The target is the quinol monooxygenase YgiN from Rhizobium, with the sequence: MATNNNETAALAPTTYFIKFKVKPGKNADFEKAIGEVMDGVREKETGNVYCDLLRFPEDHQTYAIVERFKDVEASAIHAEGEHIETFKAAILKNDLLDGPPEVQDLAFIRSK

The site comprises its N-terminal tail, strand residues including Tyr16 and Asp105, a helical face from Val72 to Glu80, and a largely nonpolar patch around Phe87, Ile91 and Pro101.

The first parent sequence is a 91-residue minibinder: DELDELELEVLRRAKEALEEEGFEVSPGDALISRVGDYAVLLVMVRPKGKWKTHWAVVVRNPDGSLEIEKFDTFKSARDFMEEEVEKRKRQ

The predicted pose of the binder on its target:
């Protein structure tokens, strides 16, 4: 007897932890560029739950984004957004990063 | 909203296959549908060393074999997934 599940099941919405290693002397330029991404998220991405920019207190060249999306489609809209492509171009043109971002998926468990 | 044992096995095997093809897999960004003895997985992937998001659709056949297709956009991957699910519903 075949098991029949006709509904598409989505995985739990995920939280991304993304680290950026910023080249010396580039912090202000990086903060401007990522700020424009975050403005785009605020203005265009109704499926974003939160997006916070952080910096490590003992390593000022390492920043993090912690962000969460409602579902896979919201994640796709973010990843494919024009503001993301603009950010990538700014990173490359101005040589802002010391290597590619490190992206980690985390499962959302609880807030508040 | 948690994966059962079968769904986790499908994801694990798909991740292994995609990593062998040079992709990193984002398992938190996935959809899975089960139709009869088939499973159809859609998952976000990134080619290693590139800052570009792609999508993979993986069909797990009843014999356990996997068929993988890759797409530049979520919409094209989602459309393909839906088509594969519909094909299996008609079988």
């Amino acid at each position: 007897m075949a098991t029949n599940n006709n509904e598409t099941a989505a995985l739990a919405p995920t939280t991304y932890f993304i680290k950026f290693k910023v080249k010396p002397g580039k912090n202000a330029d990086f903060e401007k560029a990522i700020g424009e991404v975050m403005d785009g998220v605020r203005e265009k991405e109704t499926g974003n739950v939160y997006c916070d920019l952080l910096r490590f207190p003992e390593d000022h060249q390492t920043y993090a984004i912690v962000e969460r999306f409602k579902d896979v489609e919201a994640s796709a809209i973010h990843a494919e957004g024009e503001h993301i492509e603009t950010f990538k171009a700014a990173i490359l043109k101005n040589d802002l990063l010391d290597g590619p971002p490190e992206v980690q998926d985390l499962a959302f468990i609880r807030s508040k | 909203d948690e994966l059962d044992e079968l769904e986790l096995e499908v994801l694990r095997r798909a991740k292994e296959a995609l990593e062998e093809e040079g992709f990193e897999v984002s398992p938190g960004d996935a959809l899975i549908s089960r139709v009869g003895d088939y499973a159809v997985l859609l998952v976000m992937v990134r080619p290693k060393g590139k800052w570009k998001t792609h999508w993979a659709v993986v069909v797990r056949n009843p014999d356990g074999s996997l068929e993988i297709e890759k797409f530049d956009t979520f919409k094209s991957a989602r459309d393909f997934m839906e088509e594969e699910v519909e094909k299996r519903k008609r079988q």

All structures and binding effects described here are computational predictions, not measurements.

Round 1 introduces S33K and W55L into the binder. Ser33 grazes the target's tail, while Trp55 rests on target Val72 and Ala76 and hydrogen-bonds to Glu80. Carrying both, the binder is impaired in predicted binding relative to the parent sequence. Lys33 meets target Glu7 and Thr8, but Leu55 scarcely reaches the helix, so losing the indole's bulk and hydrogen bond may outweigh that gain.

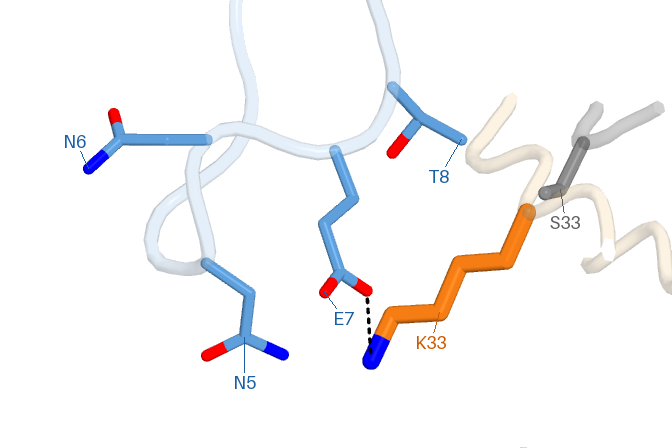
S33K beside target Glu7 and Thr8, with the old side chain gray, the new one orange and target residues blue. Here and below, any dashes link polar atoms that lie close in one sampled model; the text counts only contacts that most of the models share.

Round 2 pairs A30L with M44E. Binder Ala30 brushes the target's tail and Val72, and Met44 lies against target Ser75. Predicted binding goes down sharply. No reliable pose emerges to explain this, though crowding at position 30 or a partly buried charge at 44 could contribute.

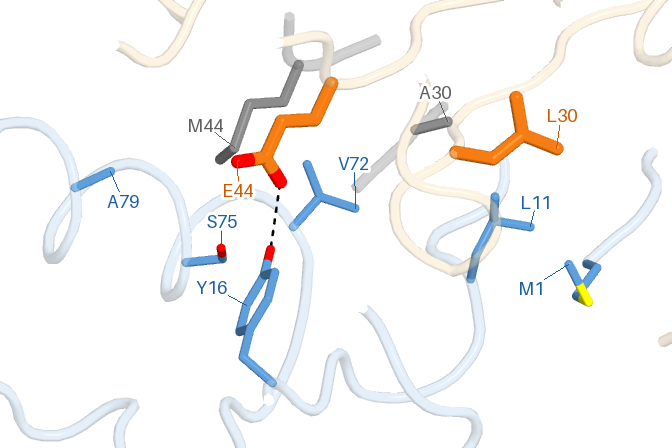
A30L and M44E with target Leu11, Tyr16, Val72 and Ser75.

Consider G28L and F74L in round 3. Binder loop residue Gly28 skims target Leu11, Ala12 and Thr14, while Phe74, in the binder's second helix, covers target Val72 and Ala76. Relative to the parent sequence, modelled affinity is greatly lowered. The binder cannot be placed with confidence, and reduced loop flexibility and the missing aromatic ring are both possible causes.

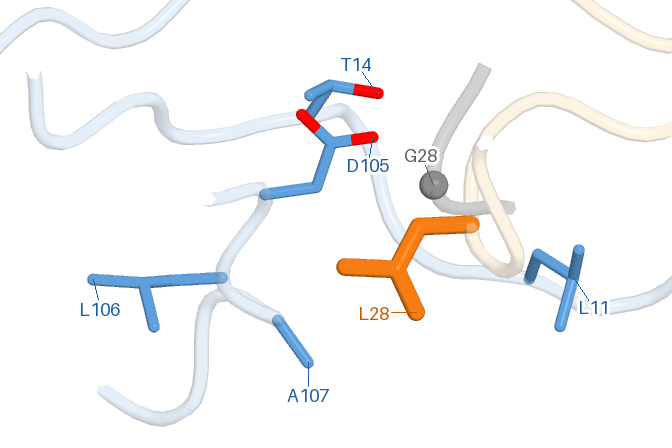
G28L with target Leu11, Thr14 and Asp105.

Round 4 tests D1E and D29L. Binder Asp1 hardly meets the target, whereas Asp29 touches target Thr14 and hydrogen-bonds to Tyr16 and Ser75, close to the like-charged Asp105. Following these mutations, the binder is expected to bind more weakly. The pose shifts and neither new residue holds a contact, suggesting that the hydrogen bonds matter more than relief from charge repulsion.

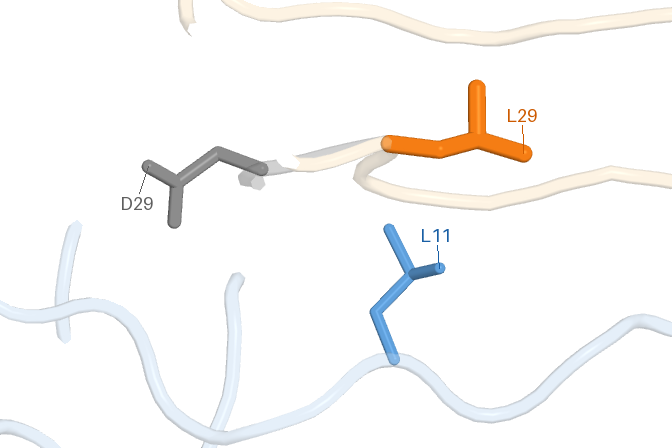
D29L near target Leu11, with the parent binder superimposed on the new pose.

In round 5, D37V and T53M alter two binder loop residues. Asp37 has no stable target contact, and Thr53 sits against target Ala79. The variant is predicted to associate less readily than the parent sequence. Met53 only grazes Ala79, so a compact side chain may fit better here, although D37V could also be responsible.

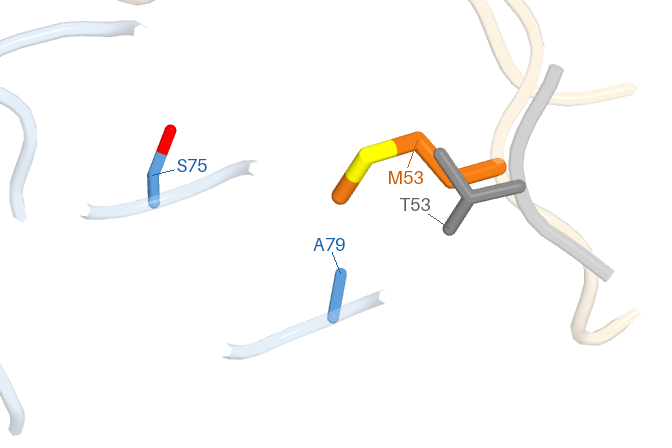
T53M with target Ser75 and Ala79.

Round 6 combines L31D and R78L. Leu31, on the binder's second strand, nestles against target Thr8 and Val72, while binder Arg78 has no lasting target partner. Carrying these mutations, the binder is expected to attach less firmly. Asp31 makes only glancing contacts and Leu78 no steady ones. A carboxylate probably suits this largely nonpolar spot poorly.

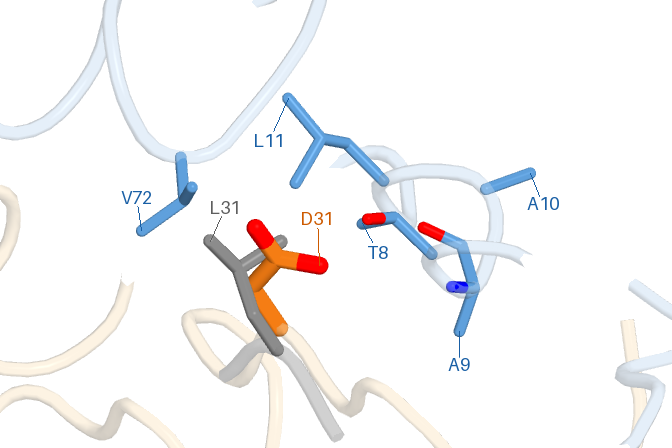
L31D with target Thr8, Leu11 and Val72.

Round 7 brings S26K and M44S. Binder Ser26 hydrogen-bonds to target Asp105, and Met44 rests on target Ser75. With this pair, the binder is impaired in computed binding. Lys26 leans on Asp105 without forming a salt bridge, and Ser44 disengages. The shifted pose adds a backbone hydrogen bond to the tail but breaks the contacts of binder Asp29 with Ser75 and binder Thr53 with Ala79, which may account for the decline.

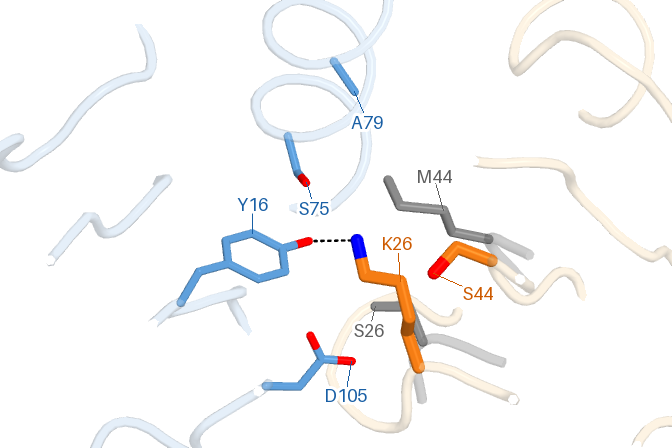
S26K and M44S with target Tyr16, Ser75, Ala79 and Asp105.

Round 8 makes the conservative mutations I32V and M44L. Binder Ile32 pairs its backbone with target Ala9, and Met44 touches target Ser75. Predicted binding goes down. Val32 preserves the pairing, but Leu44 leaves Ser75 and merely brushes target Tyr16. Branched leucine may lack the reach of methionine, though the two mutations are not separated.

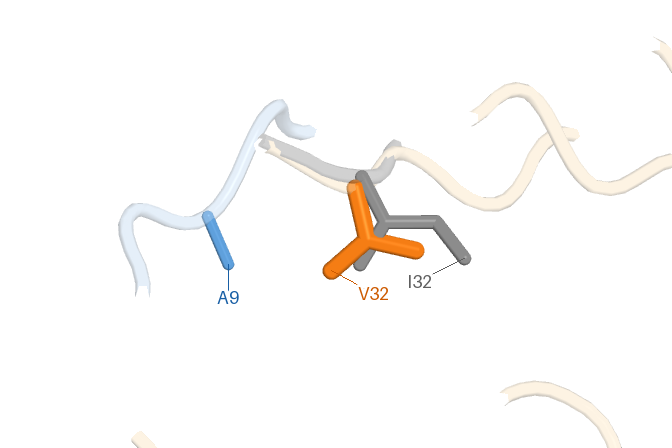
I32V beside target Ala9.

In round 9, consider W51T and E67R. Binder loop residue Trp51 lies against target Phe87, Lys88, Ile91 and Pro101, whereas binder Glu67 makes no persistent contact. Computed affinity is lowered far below that of the parent sequence, and no dependable pose results. Threonine is plausibly too small to cover the patch that tryptophan spans.

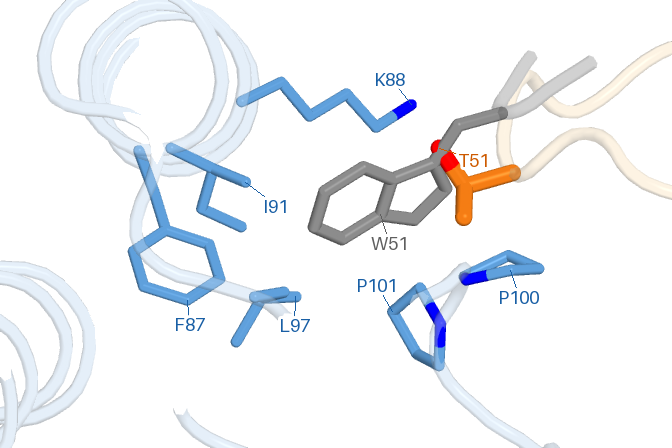
W51T with target Phe87, Lys88, Ile91 and Pro101.

Round 10 joins W51Q to F74L, replacing the binder's rings on the target's Phe87 patch and on its Val72 and Ala76, respectively. Following these mutations, the binder is predicted to bind far more weakly. Its placement is again uncertain. Removing two broad aromatic surfaces is a likely cause, but their shares cannot be assigned.

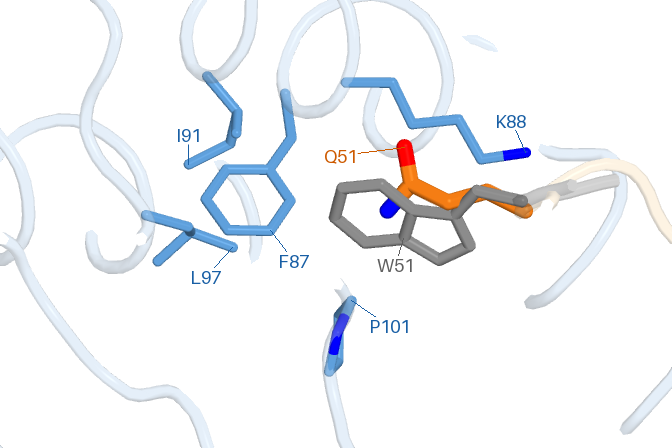
W51Q with target Phe87, Lys88, Ile91 and Pro101, with the variant superimposed on the parent pose.

Round 11 tests V35I and F74Y. Binder Val35 skims target Asn5, and Phe74 covers target Val72 and Ala76 while its backbone hydrogen-bonds to Glu80. The variant is predicted to associate more readily, and it becomes the parent sequence. Ile35 holds no steady contact, while Tyr74 lies on target Glu73 and Ala76 and retains the backbone bond. Tyrosine may suit this partly polar face by keeping the ring and adding a hydroxyl, although V35I could contribute indirectly.

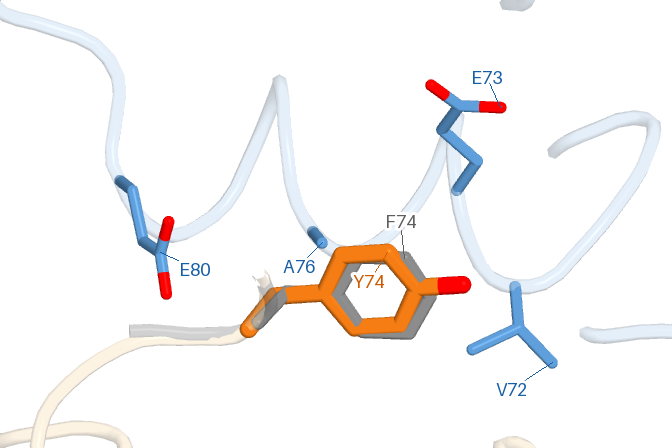
F74Y with target Val72, Glu73, Ala76 and Glu80.

Round 12 applies G28N and D29S. Binder Gly28 lightly touches target Ala12 to Thr14 and Asp105, and Asp29 hydrogen-bonds to target Tyr16 and Ser75 near the negative Asp105. Carrying both mutations, the binder is expected to attach more firmly, and they enter the parent sequence. Asn28 hydrogen-bonds to the target backbone at Pro13, Thr15 and Leu106, and through its own backbone to Asp105. Ser29 still bonds to Tyr16 and Ser75. Together they appear to extend the polar network while removing a repulsion.

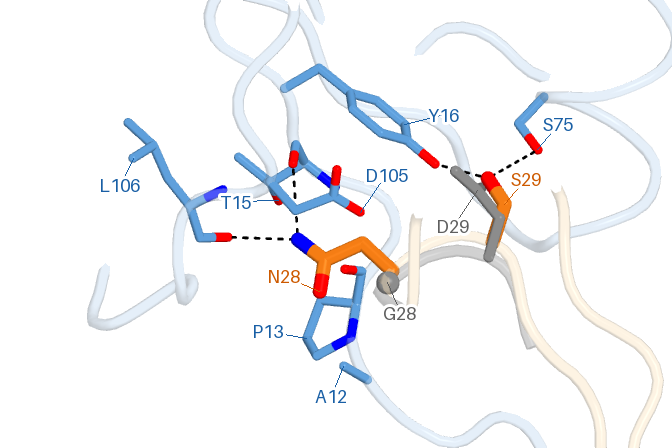
G28N and D29S with target Pro13, Thr15, Tyr16, Ser75, Asp105 and Leu106.

Round 13 introduces I35V and W51M. Binder Ile35 grazes target Asn4, and Trp51 still spans the Phe87 patch. With these mutations, the binder is severely impaired in predicted binding. Val35 has no stable contact, and Met51 keeps target Lys88, Ile91 and Pro101 but loses Phe87. Binder Ser29 also gives up its bonds to target Tyr16. Hydrophobicity alone seems insufficient to replace the broad indole.

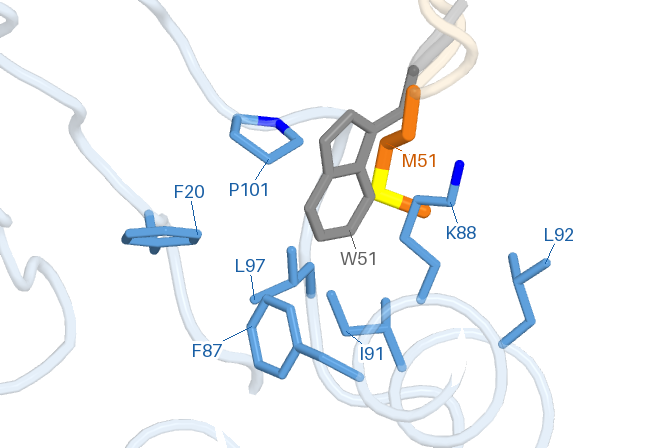
W51M with target Phe87, Lys88, Ile91 and Pro101.

Round 14 couples S26F with W51M, changing the binder's hydrogen-bond partner for target Asp105 along with its ring on the Phe87 patch. Modelled binding goes down steeply. The binder adopts a different pose, with Phe26 on target Ala10 to Pro13 and Met51 just reaching Val103 and Asp105. The two original residues probably help to set its orientation.

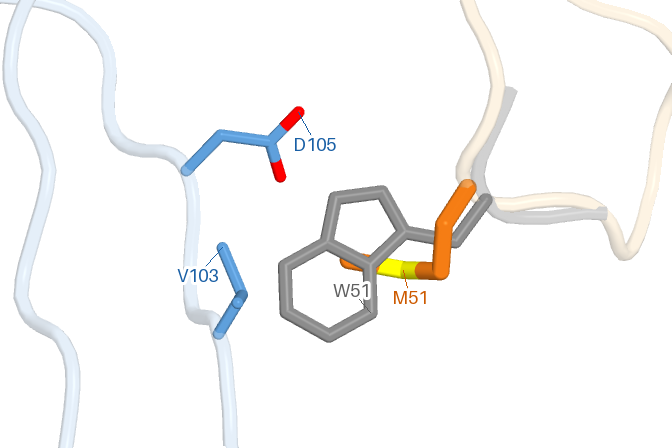
W51M near target Val103 and Asp105, with the parent binder superimposed on the new pose.

Consider L41I and R78V in round 15. Leu41, on the binder's third strand, presses on target Leu11, while Arg78 brushes target Thr8. Relative to the parent sequence, predicted affinity is greatly lowered. Neither replacement keeps a contact, and binder Asn28 loses its hold on target Pro13, Thr15 and Tyr16. Packing against the tail may therefore support the neighbouring polar network.

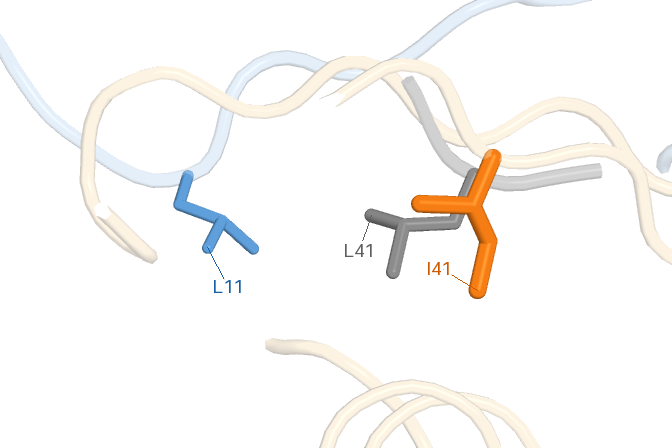
L41I beside target Leu11.

Round 16 places L31K and R34L on the binder's second strand. Leu31 contacts target Thr8, Ala10 and Val72, and Arg34 skims target Asn6. Following these mutations, the binder is expected to bind much more weakly. The pose shifts, leaving Lys31 scarcely touching target Leu11 and Leu34 unengaged. A new salt bridge from binder Arg46 to target Asp105 apparently cannot offset the lost tail contacts. As in round 6, charge seems ill suited to position 31.

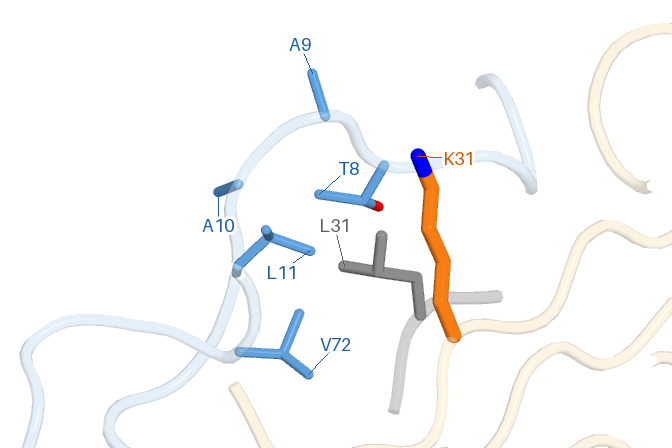
L31K with target Thr8, Ala10, Leu11 and Val72.

Round 17 combines I32V and K52H. Binder Ile32 pairs with the backbone of target Ala9 and leans on target Leu11, while Lys52 grazes target Lys88. The variant is predicted to associate less readily than the parent sequence. His52 remains marginal, but Val32 now pairs with target Thr8, and target Leu11 loses several packing partners. The smaller side chain may let the tail slip by one residue.

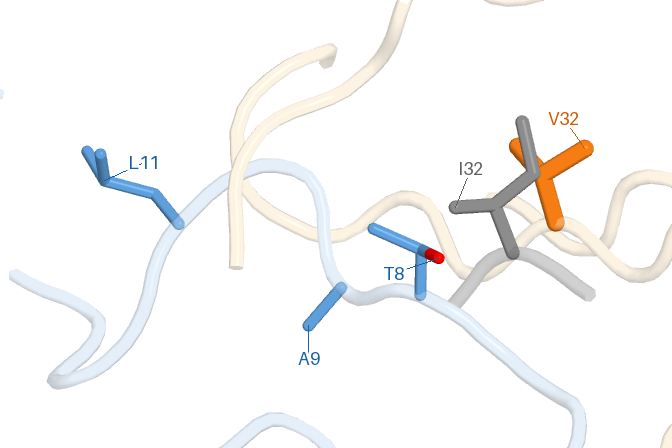
I32V with target Thr8, Ala9 and Leu11.

The best design overall comes from round 12. It carries G28N, D29S, V35I and F74Y, has a confidently modelled interface, and is predicted to bind far better than the starting design: DELDELELEVLRRAKEALEEEGFEVSPNSALISRIGDYAVLLVMVRPKGKWKTHWAVVVRNPDGSLEIEKFDTYKSARDFMEEEVEKRKRQ

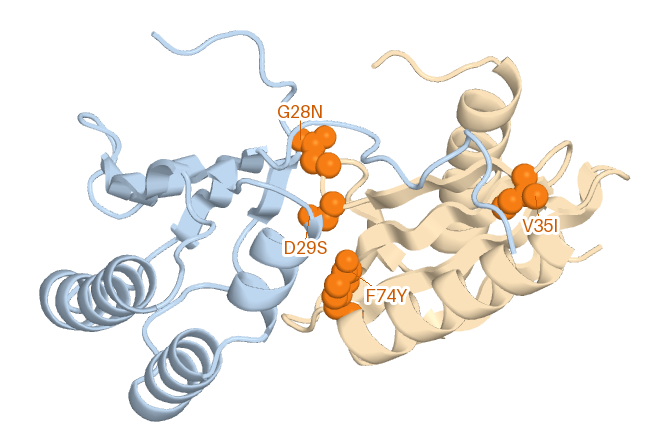
The final complex, with the target pale blue, the binder pale orange and the side chains that differ from the start as orange spheres.

Because mutations come in pairs, preferences at single positions remain inferences. The predictions favor a binder that holds the target's tail along a strand, with the backbones of binder Ala30 and Ile32 bonded to target Leu11 and Ala9, and with aliphatic packing from binder Leu31, Ile32 and Leu41. Near target Tyr16, Ser75 and Asp105, they favor small, neutral hydrogen-bonding residues, namely binder Ser26, Asn28 and Ser29. They also favor large aromatics, with binder Trp51 on the Phe87 patch and Trp55 and Tyr74 on the helical face, alongside a compact Thr53 and a retained Met44. They disfavor charge at binder position 31, bulky replacements at 26, leucine at 28 or 29, trimming or reshaping the side chains at 32 and 41, and giving up any of the three aromatic rings.